# Designing an antibody Fv against a homeodomain-like protein

The target is a homeodomain-like domain-containing protein from Actinomycetes: MAVMARDEIPELRDLRDEYDRARDALMAAIHKHLDAGESNARIARSVDWSREYVARIRKERDAERGDQGDAGAGARG

The starting Fv, with heavy (HC) and light (LC) chains each numbered sequentially: VH: EVQLVQSGAEVKKPGESLNISCKASGYDFTNSFIAWVRQLPGKGLEWMGIIDPGNSVTRYSPSFQGQVTISADKSISTAYLQWRSLKASDSAVYYCARSWLWISFSSLWGRGTLVTVSS VL: QSVLTQPPSVSGAPGQRVTISCAGSSSNIGGGYLVYWYQQLPGTAPKLLIYGNDFRYSGVPDRFSGSKSGTSASLAITGLQAEDEADYYCQSAESSRISTAVFGTGTKVTVL

Predicted starting complex, target first:
Amino acid sequence: MAVMARDEIPELRDLRDEYDRARDALMAAIHKHLDAGESNARIARSVDWSREYVARIRKERDAERGDQGDAGAGARG
Amino acid sequence: EVQLVQSGAEVKKPGESLNISCKASGYDFTNSFIAWVRQLPGKGLEWMGIIDPGNSVTRYSPSFQGQVTISADKSISTAYLQWRSLKASDSAVYYCARSWLWISFSSLWGRGTLVTVSS
Amino acid sequence: QSVLTQPPSVSGAPGQRVTISCAGSSSNIGGGYLVYWYQQLPGTAPKLLIYGNDFRYSGVPDRFSGSKSGTSASLAITGLQAEDEADYYCQSAESSRISTAVFGTGTKVTVL
Repeated sequence: MAVMARDEIPELRDLRDEYDRARDALMAAIHKHLDAGESNARIARSVDWSREYVARIRKERDAERGDQGDAGAGARG
Repeated sequence: EVQLVQSGAEVKKPGESLNISCKASGYDFTNSFIAWVRQLPGKGLEWMGIIDPGNSVTRYSPSFQGQVTISADKSISTAYLQWRSLKASDSAVYYCARSWLWISFSSLWGRGTLVTVSS
Repeated sequence: QSVLTQPPSVSGAPGQRVTISCAGSSSNIGGGYLVYWYQQLPGTAPKLLIYGNDFRYSGVPDRFSGSKSGTSASLAITGLQAEDEADYYCQSAESSRISTAVFGTGTKVTVL
């Protein structure tokens, strides 16, 4: 269990919340570009991540999509 | 195939302990997070908390802090939701879901575990 | 913890447009947190519809659309169909002690 100690530093807490929001926004945007057919290499260069990591995200997403398609999901975009 | 498989329904009495599980398969369990979501009978979804299985660090919704324990065993790709002492008000369906980050969206869900607590 | 407020129910005839609001505050939607939308058919787990405020997840029909403005978000369903009868939830996050996710109160869509 993560416990927030009473001696927390307010500046660090604020920066961590900004970091969490930025990471969420970045991940959502990466998924958007994956859905739009952008290459793993261009996404990886754009965010300074490894191409292998972006490829892994795409692979895991594509596997989820296959399962959801079997459940009668609507038209694929 | 990518899936989250939850343990079966439970019928318990108040005061008993319970540990329900969520087993991940088809992806690297430590590359994303597992969230737990409660749905009381006839009610909406409530986000309970989340774990990073790679280091077992957790975050809880303020409403659930101290009420349950979330844990993971990465050697068997399994996350857990645990109660030390169940209450009748814990009767609900509990879902696990994969989250890409601490506060990201969830596109992969378990089918849910029905927990019934009655005297 | 804050609450994302949704209308308990909305209804429409087949082919009509319905909208579902998700009212938040400066501590969540208004604080720069993204909004996601889920559909839950009776007796099933939720399914992702919209992520990143307005991006449709793969396989979601384009008659579903999301938007965010200020402290609120909205899901619109155009060309309403019988299979759209379900519960719908928004999700965002909030900062209290640390960033954690929060669901909206849920909206039942009824197709007349």

Every structure and outcome here is a model's prediction, untested by experiment.

## 1. HC Leu108Gly and LC Leu34Ile

HC Leu108 rests against target Glu64, and LC Leu34 against target Asp24 and Ala25. With glycine and isoleucine there, would the Fv lose grip?

Yes, its predicted grip loosens greatly, and the starting design remains the baseline. The mutant cannot be placed reliably on the target. Glycine removes a side chain and isoleucine branches nearer the backbone, so either could disturb the packing.

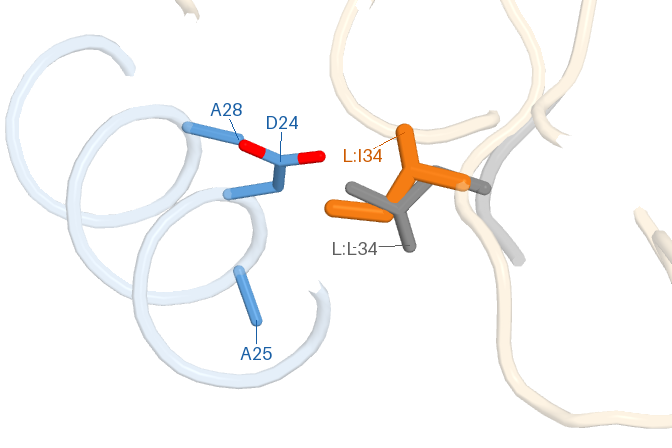
LC Leu34Ile near target Asp24, Ala25 and Ala28, with the old side chain gray, the new one orange and target residues blue. In every panel, a dashed line is a polar contact in that particular model; a bond that most other predictions lack is treated as absent in the text.

## 2. HC Arg59Tyr and HC Ser107Asn

HC Arg59 forms a salt bridge with target Asp20 but lies near the like-charged Arg16. HC Ser107 hydrogen-bonds to target Glu64 and, through backbone, Gln68. What is the net effect of replacing both?

A large net loss in predicted binding, with no trustworthy pose to inspect. Tyrosine cannot form the salt bridge, and asparagine may fit poorly where serine sat. We keep the baseline.

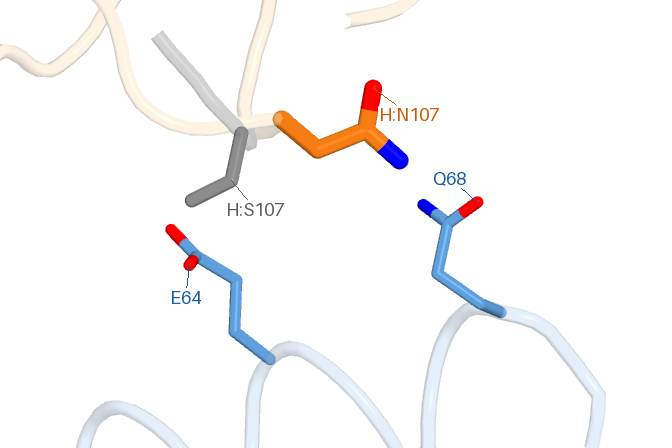
HC Ser107Asn with target Glu64 and Gln68.

## 3. LC Tyr51Ser and LC Ser99Asn

LC Tyr51, a framework residue, lies across target Ala28, His31 and Lys32, hydrogen-bonding to Asp35 and the helix backbone. LC Ser99 hydrogen-bonds to target Asp17 and touches Asp20. Is this mutant affinity-enhancing, affinity-reducing or neutral?

Strongly affinity-reducing, by prediction, so the baseline stands. Its placement is too uncertain to read contacts. Losing the broad tyrosine ring is a plausible cause, though asparagine may contribute.

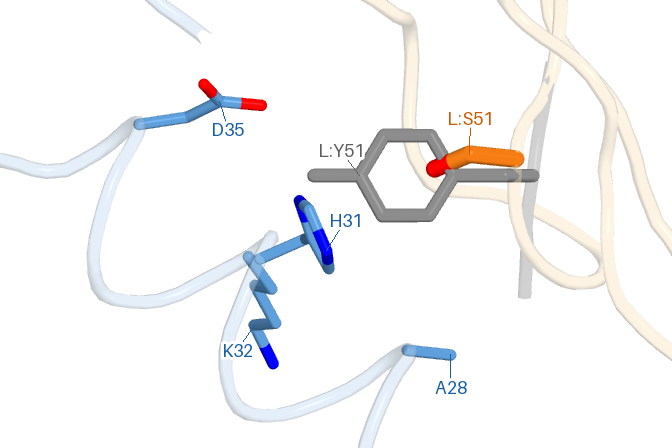
LC Tyr51Ser laid onto the earlier design's pose, with target Ala28, His31, Lys32 and Asp35.

## 4. HC Phe105Trp and LC Tyr57Trp

HC Phe105, in CDR-H3, touches target His31, while LC Tyr57, in CDR-L2, hydrogen-bonds to target Glu64. Would you keep two tryptophans here or drop them?

Keep them; predicted binding improves, and this becomes the baseline. HC Trp105 spans target Met27, Ala28 and His31, and LC Trp57 trades the hydrogen bond for packing against target Arg61. HC Trp100 also gains contact with target Glu60. The larger rings probably cover more helical surface, although their shares cannot be separated.

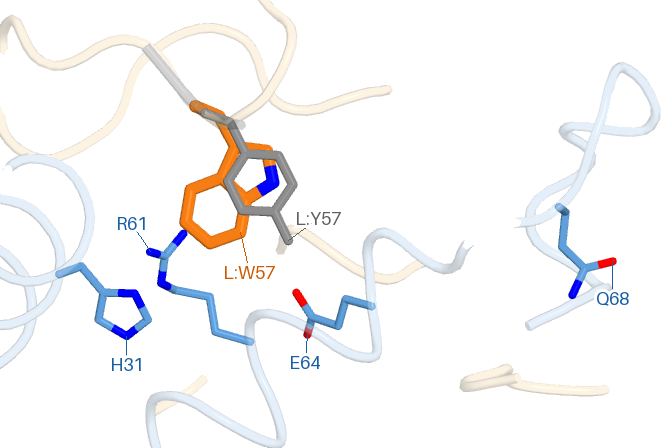
LC Tyr57Trp with target His31, Arg61, Glu64 and Gln68.

## 5. HC Asp28Ser and HC Val57Asp

HC Asp28 only grazes target Glu60, and HC Val57 has no lasting target contact. Is removing one negative charge and adding another likely to make the Fv stickier?

No, predicted binding is about unchanged, and we retain the baseline. HC Ser28 still just brushes Glu60, and HC Asp57 finds no steady partner. Both positions seem too peripheral to matter much.

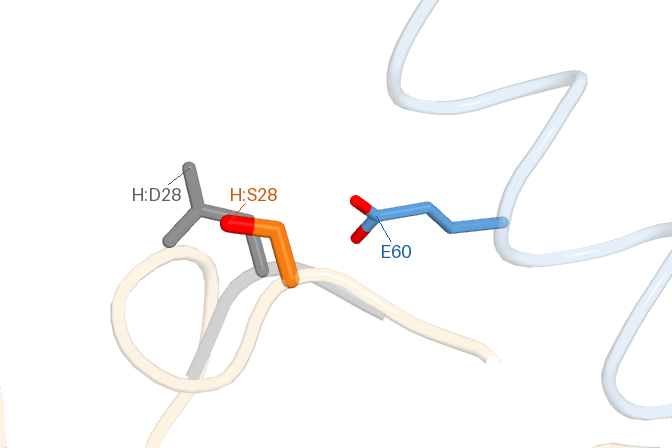
HC Asp28Ser beside target Glu60.

## 6. HC Trp102Tyr and LC Ser99Arg

HC Trp102 skims target Arg16 and Asp20, while LC Ser99 hydrogen-bonds to target Asp17 and touches Asp20. Would this mutant lose grip?

No, its modelled grip stays about the same, so neither substitution carries forward. HC Tyr102 brushes only Arg16. LC Arg99 forms a salt bridge with target Glu8 but presses against the positive Arg13, and HC Trp100 and Leu101 lose some packing. Gains and losses may cancel.

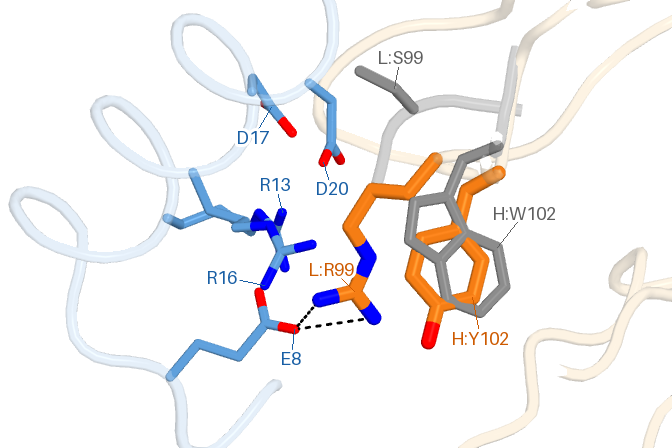
LC Ser99Arg and HC Trp102Tyr with target Glu8, Arg13, Arg16, Asp17 and Asp20.

## 7. HC Arg98Lys and HC Leu108Lys

HC Arg98 makes salt bridges with target Glu60 and Glu64, and HC Leu108 leans on Glu64. What is the net effect of two lysines at these CDR-H3 positions?

A net gain in predicted binding, giving a new baseline. HC Lys98 bridges only to Glu64, and HC Lys108 hardly reaches it. However, HC Trp100 now packs against and hydrogen-bonds to Glu64, and HC Val2 gains a backbone hydrogen bond with target Ala63. The benefit may come from neighbors settling, or from extra positive charge near an acidic patch.

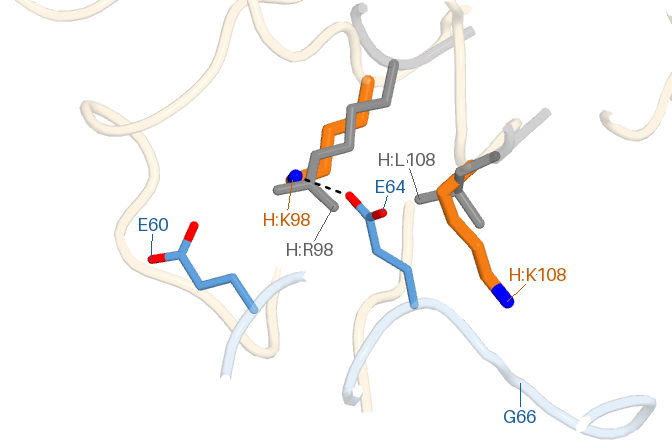
HC Arg98Lys and HC Leu108Lys with target Glu60, Glu64 and Gly66.

## 8. HC Trp100Tyr and HC Trp105Tyr

HC Trp100 touches target Met27, His31, Ile57, Glu60, Arg61 and Glu64, while HC Trp105 covers target Met27, Ala28 and His31. Would you classify the double tyrosine mutant as affinity-enhancing, affinity-reducing or neutral?

Affinity-reducing in the model, so the tryptophans stay. HC Tyr100 hydrogen-bonds to Arg61 and Glu64, and HC Tyr105 to His31 and Arg61, but of their packing only Tyr100 against His31 survives. New hydrogen bonds apparently do not repay the lost nonpolar coverage.

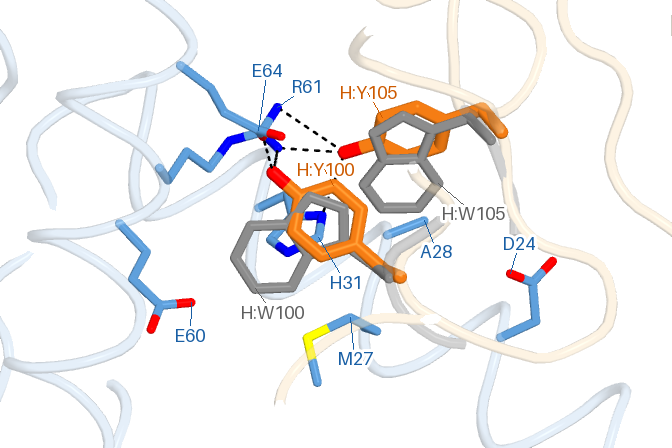
HC Trp100Tyr and HC Trp105Tyr with target Met27, Ala28, His31, Arg61, Glu64 and nearby residues.

## 9. LC Tyr33Leu and LC Arg56Tyr

LC Tyr33 both lies against and hydrogen-bonds to target Arg21, whereas LC Arg56 scarcely meets target Asp35. Do we keep this mutant or drop it?

Drop it; predicted binding suffers badly. LC Leu33 still touches Arg21 but loses the hydrogen bond. LC Tyr56 engages the target's tail at Gly72, Ala73 and Gly74, and the Fv shifts position. That glycine-rich tail is probably flexible and a poor anchor.

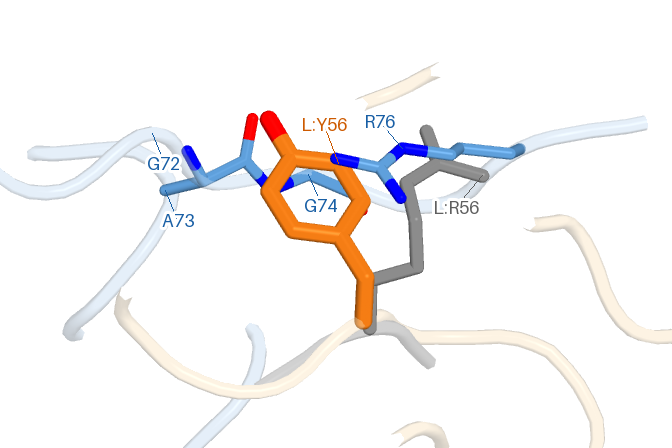
LC Arg56Tyr with target Gly72, Ala73, Gly74 and Arg76.

## 10. HC Lys98Arg and LC Ile98Gly

HC Lys98 pairs with target Glu64, and LC Ile98, in CDR-L3, rests on target Arg13. Are arginine and glycine likely to make the Fv stickier?

No, computed binding hardly moves, and the baseline holds. HC Arg98 regains the salt bridge with target Glu60, but HC Trp100 loses its Glu64 contacts. LC Gly98 only skims target Arg13 and Asp17. Either positive side chain appears workable at HC position 98.

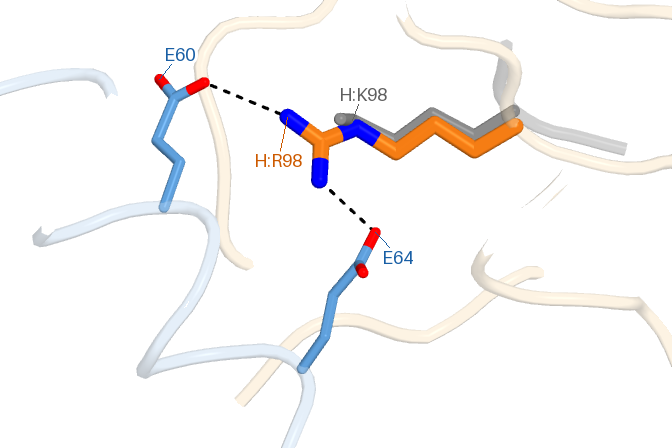
HC Lys98Arg with target Glu60 and Glu64.

## 11. LC Phe55Leu and LC Ile98Gly

LC Phe55 sits against target Lys32, and LC Ile98 against target Arg13. With both side chains reduced, would the Fv lose grip?

No, its predicted grip tightens, and this becomes the baseline. LC Leu55 keeps the Lys32 contact, while LC Gly98 makes only glancing ones. HC Lys108 gains a hydrogen bond to the backbone of target Glu64, but LC Tyr51 loses its bonds to the target backbone. These contacts do not clearly explain the gain. Mutant 10 also carried the glycine, which hints at a role for leucine without isolating it.

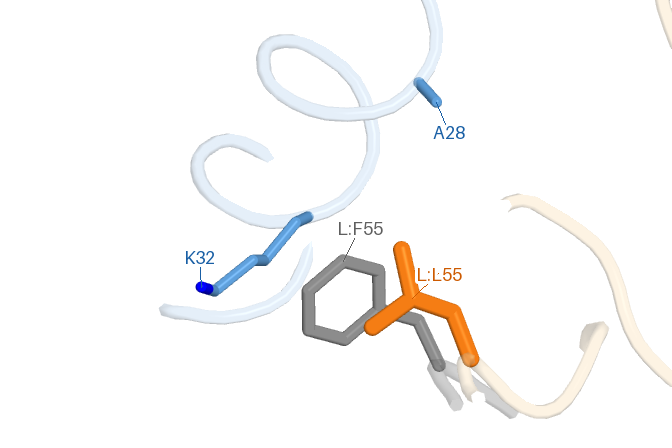
LC Phe55Leu with target Ala28 and Lys32.

## 12. HC Asn31Lys and LC Trp57Phe

HC Asn31 hydrogen-bonds to target Arg56 and Glu60, and LC Trp57 now lies against target His31 and Glu64. What do these substitutions do to binding overall?

No net effect is predicted, so the baseline stays. HC Lys31 gives up those bonds and sits near the like-charged Arg56, while LC Phe57 packs against target Arg65 and Gln68. HC Ser32 and Lys98 pick up Glu60, perhaps compensating.

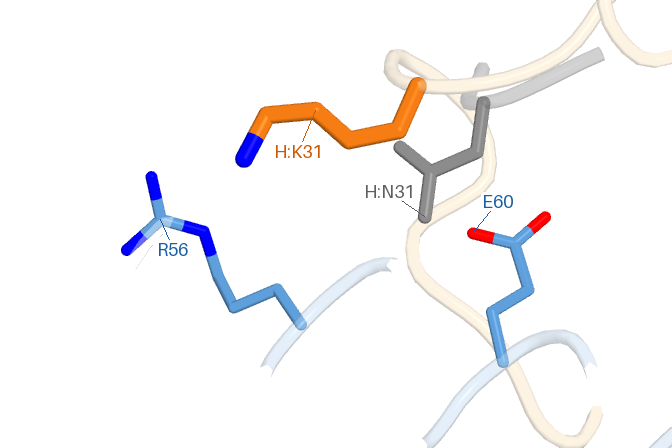
HC Asn31Lys with target Arg56 and Glu60.

## 13. LC Gly31Tyr and LC Tyr51Asp

LC Gly31 makes a backbone hydrogen bond with target Arg21, and LC Tyr51 covers target Ala28 and His31. Should this mutant enhance affinity, reduce it or leave it alone?

The model has it sharply reducing affinity, and we discard it. The pose moves, and LC Tyr31 touches Arg21 without the hydrogen bond. LC Asp51 forms a salt bridge with target Arg61 but approaches the negative Asp35. As in mutant 3, losing the ring at LC position 51 is a likely cause, though again it is not the only change.

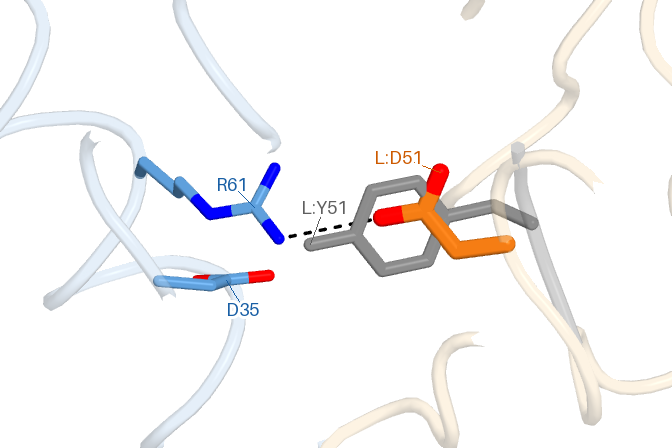
LC Tyr51Asp with target Asp35 and Arg61, the old binder laid onto the new pose.

## 14. LC Tyr33Asp and LC Arg97His

LC Tyr33 engages target Arg21. LC Arg97 hydrogen-bonds to the backbone of target Met4 and touches Arg6 despite their like charges. Would you keep aspartate and histidine here?

Drop them; predicted binding suffers. LC Asp33 does form a salt bridge with Arg21, but LC His97 makes no stable contact, and HC Asn31 loses contacts with target Arg56 and Glu60. The new charge pair seemingly cannot replace the ring and the hold on the target's N-terminal loop.

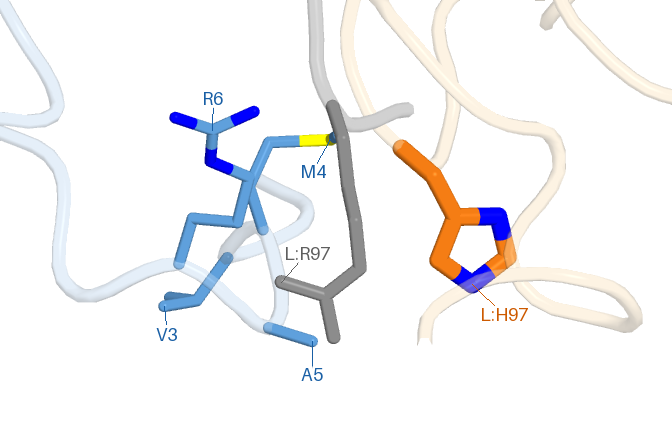
LC Arg97His with target Val3, Met4, Ala5 and Arg6.

## 15. HC Leu101Lys and HC Ser107Lys

HC Leu101 nestles against target Arg23 and Met27, and HC Ser107 hydrogen-bonds to target Glu64. Are two more lysines likely to make the Fv stickier?

No, it is predicted to be far less sticky, and the baseline remains. HC Lys107 forms a salt bridge with Glu64, but HC Lys101 loses the packing and faces the positive Arg23. Repulsion at a formerly nonpolar contact is a likely cost. Position 107 may also need a small residue, as mutant 2 hinted.

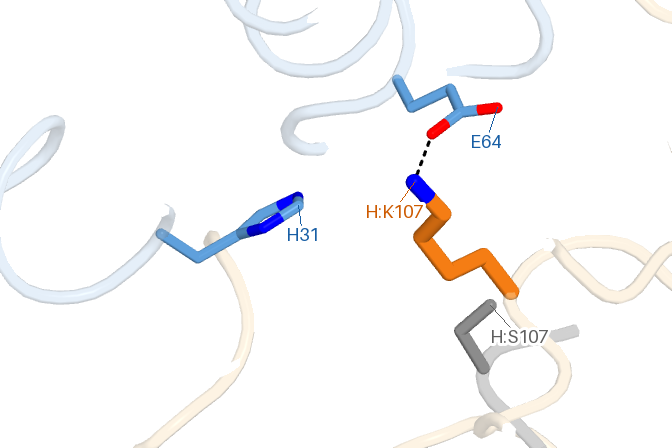
HC Ser107Lys with target His31 and Glu64.

## 16. HC Leu101Ile and LC Tyr33Arg

HC Leu101 contacts target Arg23 and Met27, and LC Tyr33 contacts target Arg21. Would isoleucine and arginine cost the Fv its grip?

Yes, its modelled grip loosens, so neither is adopted. HC Ile101 keeps Met27 but exchanges Arg23 for target Asp24. LC Arg33 lies against the like-charged Arg21 without the hydrogen bond. Every replacement of LC Tyr33 has accompanied a loss, suggesting that its ring and hydroxyl together suit this arginine.

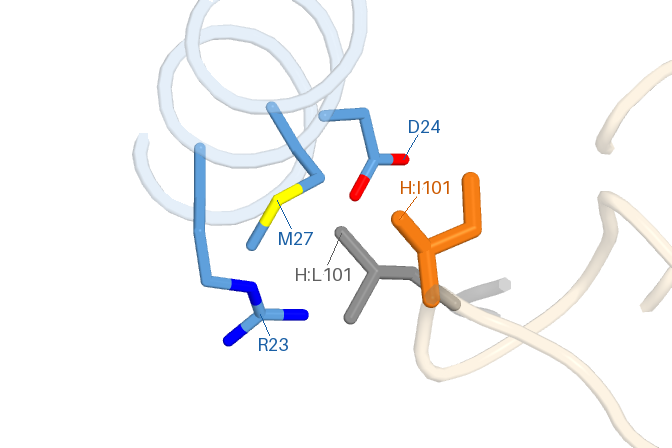
HC Leu101Ile with target Arg23, Asp24 and Met27.

## What the predictions favor

The best design is mutant 11, predicted to bind far better than the start, with moderate confidence in its interface. It carries HC Arg98Lys, Phe105Trp and Leu108Lys, and LC Phe55Leu, Tyr57Trp and Ile98Gly.

Its sequence is: VH: EVQLVQSGAEVKKPGESLNISCKASGYDFTNSFIAWVRQLPGKGLEWMGIIDPGNSVTRYSPSFQGQVTISADKSISTAYLQWRSLKASDSAVYYCAKSWLWISWSSKWGRGTLVTVSS VL: QSVLTQPPSVSGAPGQRVTISCAGSSSNIGGGYLVYWYQQLPGTAPKLLIYGNDLRWSGVPDRFSGSKSGTSASLAITGLQAEDEADYYCQSAESSRGSTAVFGTGTKVTVL

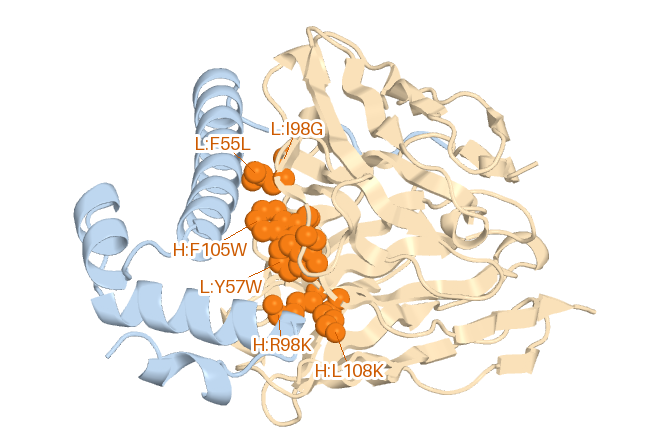
The whole final complex, with the target pale blue, the binder pale orange and side chains that differ from the start as orange spheres.

Because substitutions came in pairs, preferences at single positions are inferences. The predictions favor broad rings over target Met27, Ala28 and His31, supplied by HC Trp100, HC Trp105 and LC Tyr51, with nonpolar HC Leu101 alongside. Target Glu64 suits a positive residue at HC position 98 and a small hydrogen-bonding one at HC 107, with HC Lys108 and LC Trp57 nearby. Target Arg21 suits LC Tyr33, and target Lys32 needs no more than a leucine at LC 55. Polar contacts complete the interface: HC Arg59 with target Asp20, LC Tyr36 with target Asp24, and LC Arg97 with the target's N-terminal loop.

The predictions argue against shrinking the central rings, placing positive charges beside target Arg21 or Arg23, and reaching for the glycine-rich tail. They also discourage giving up established packing for a new salt bridge or hydrogen bond.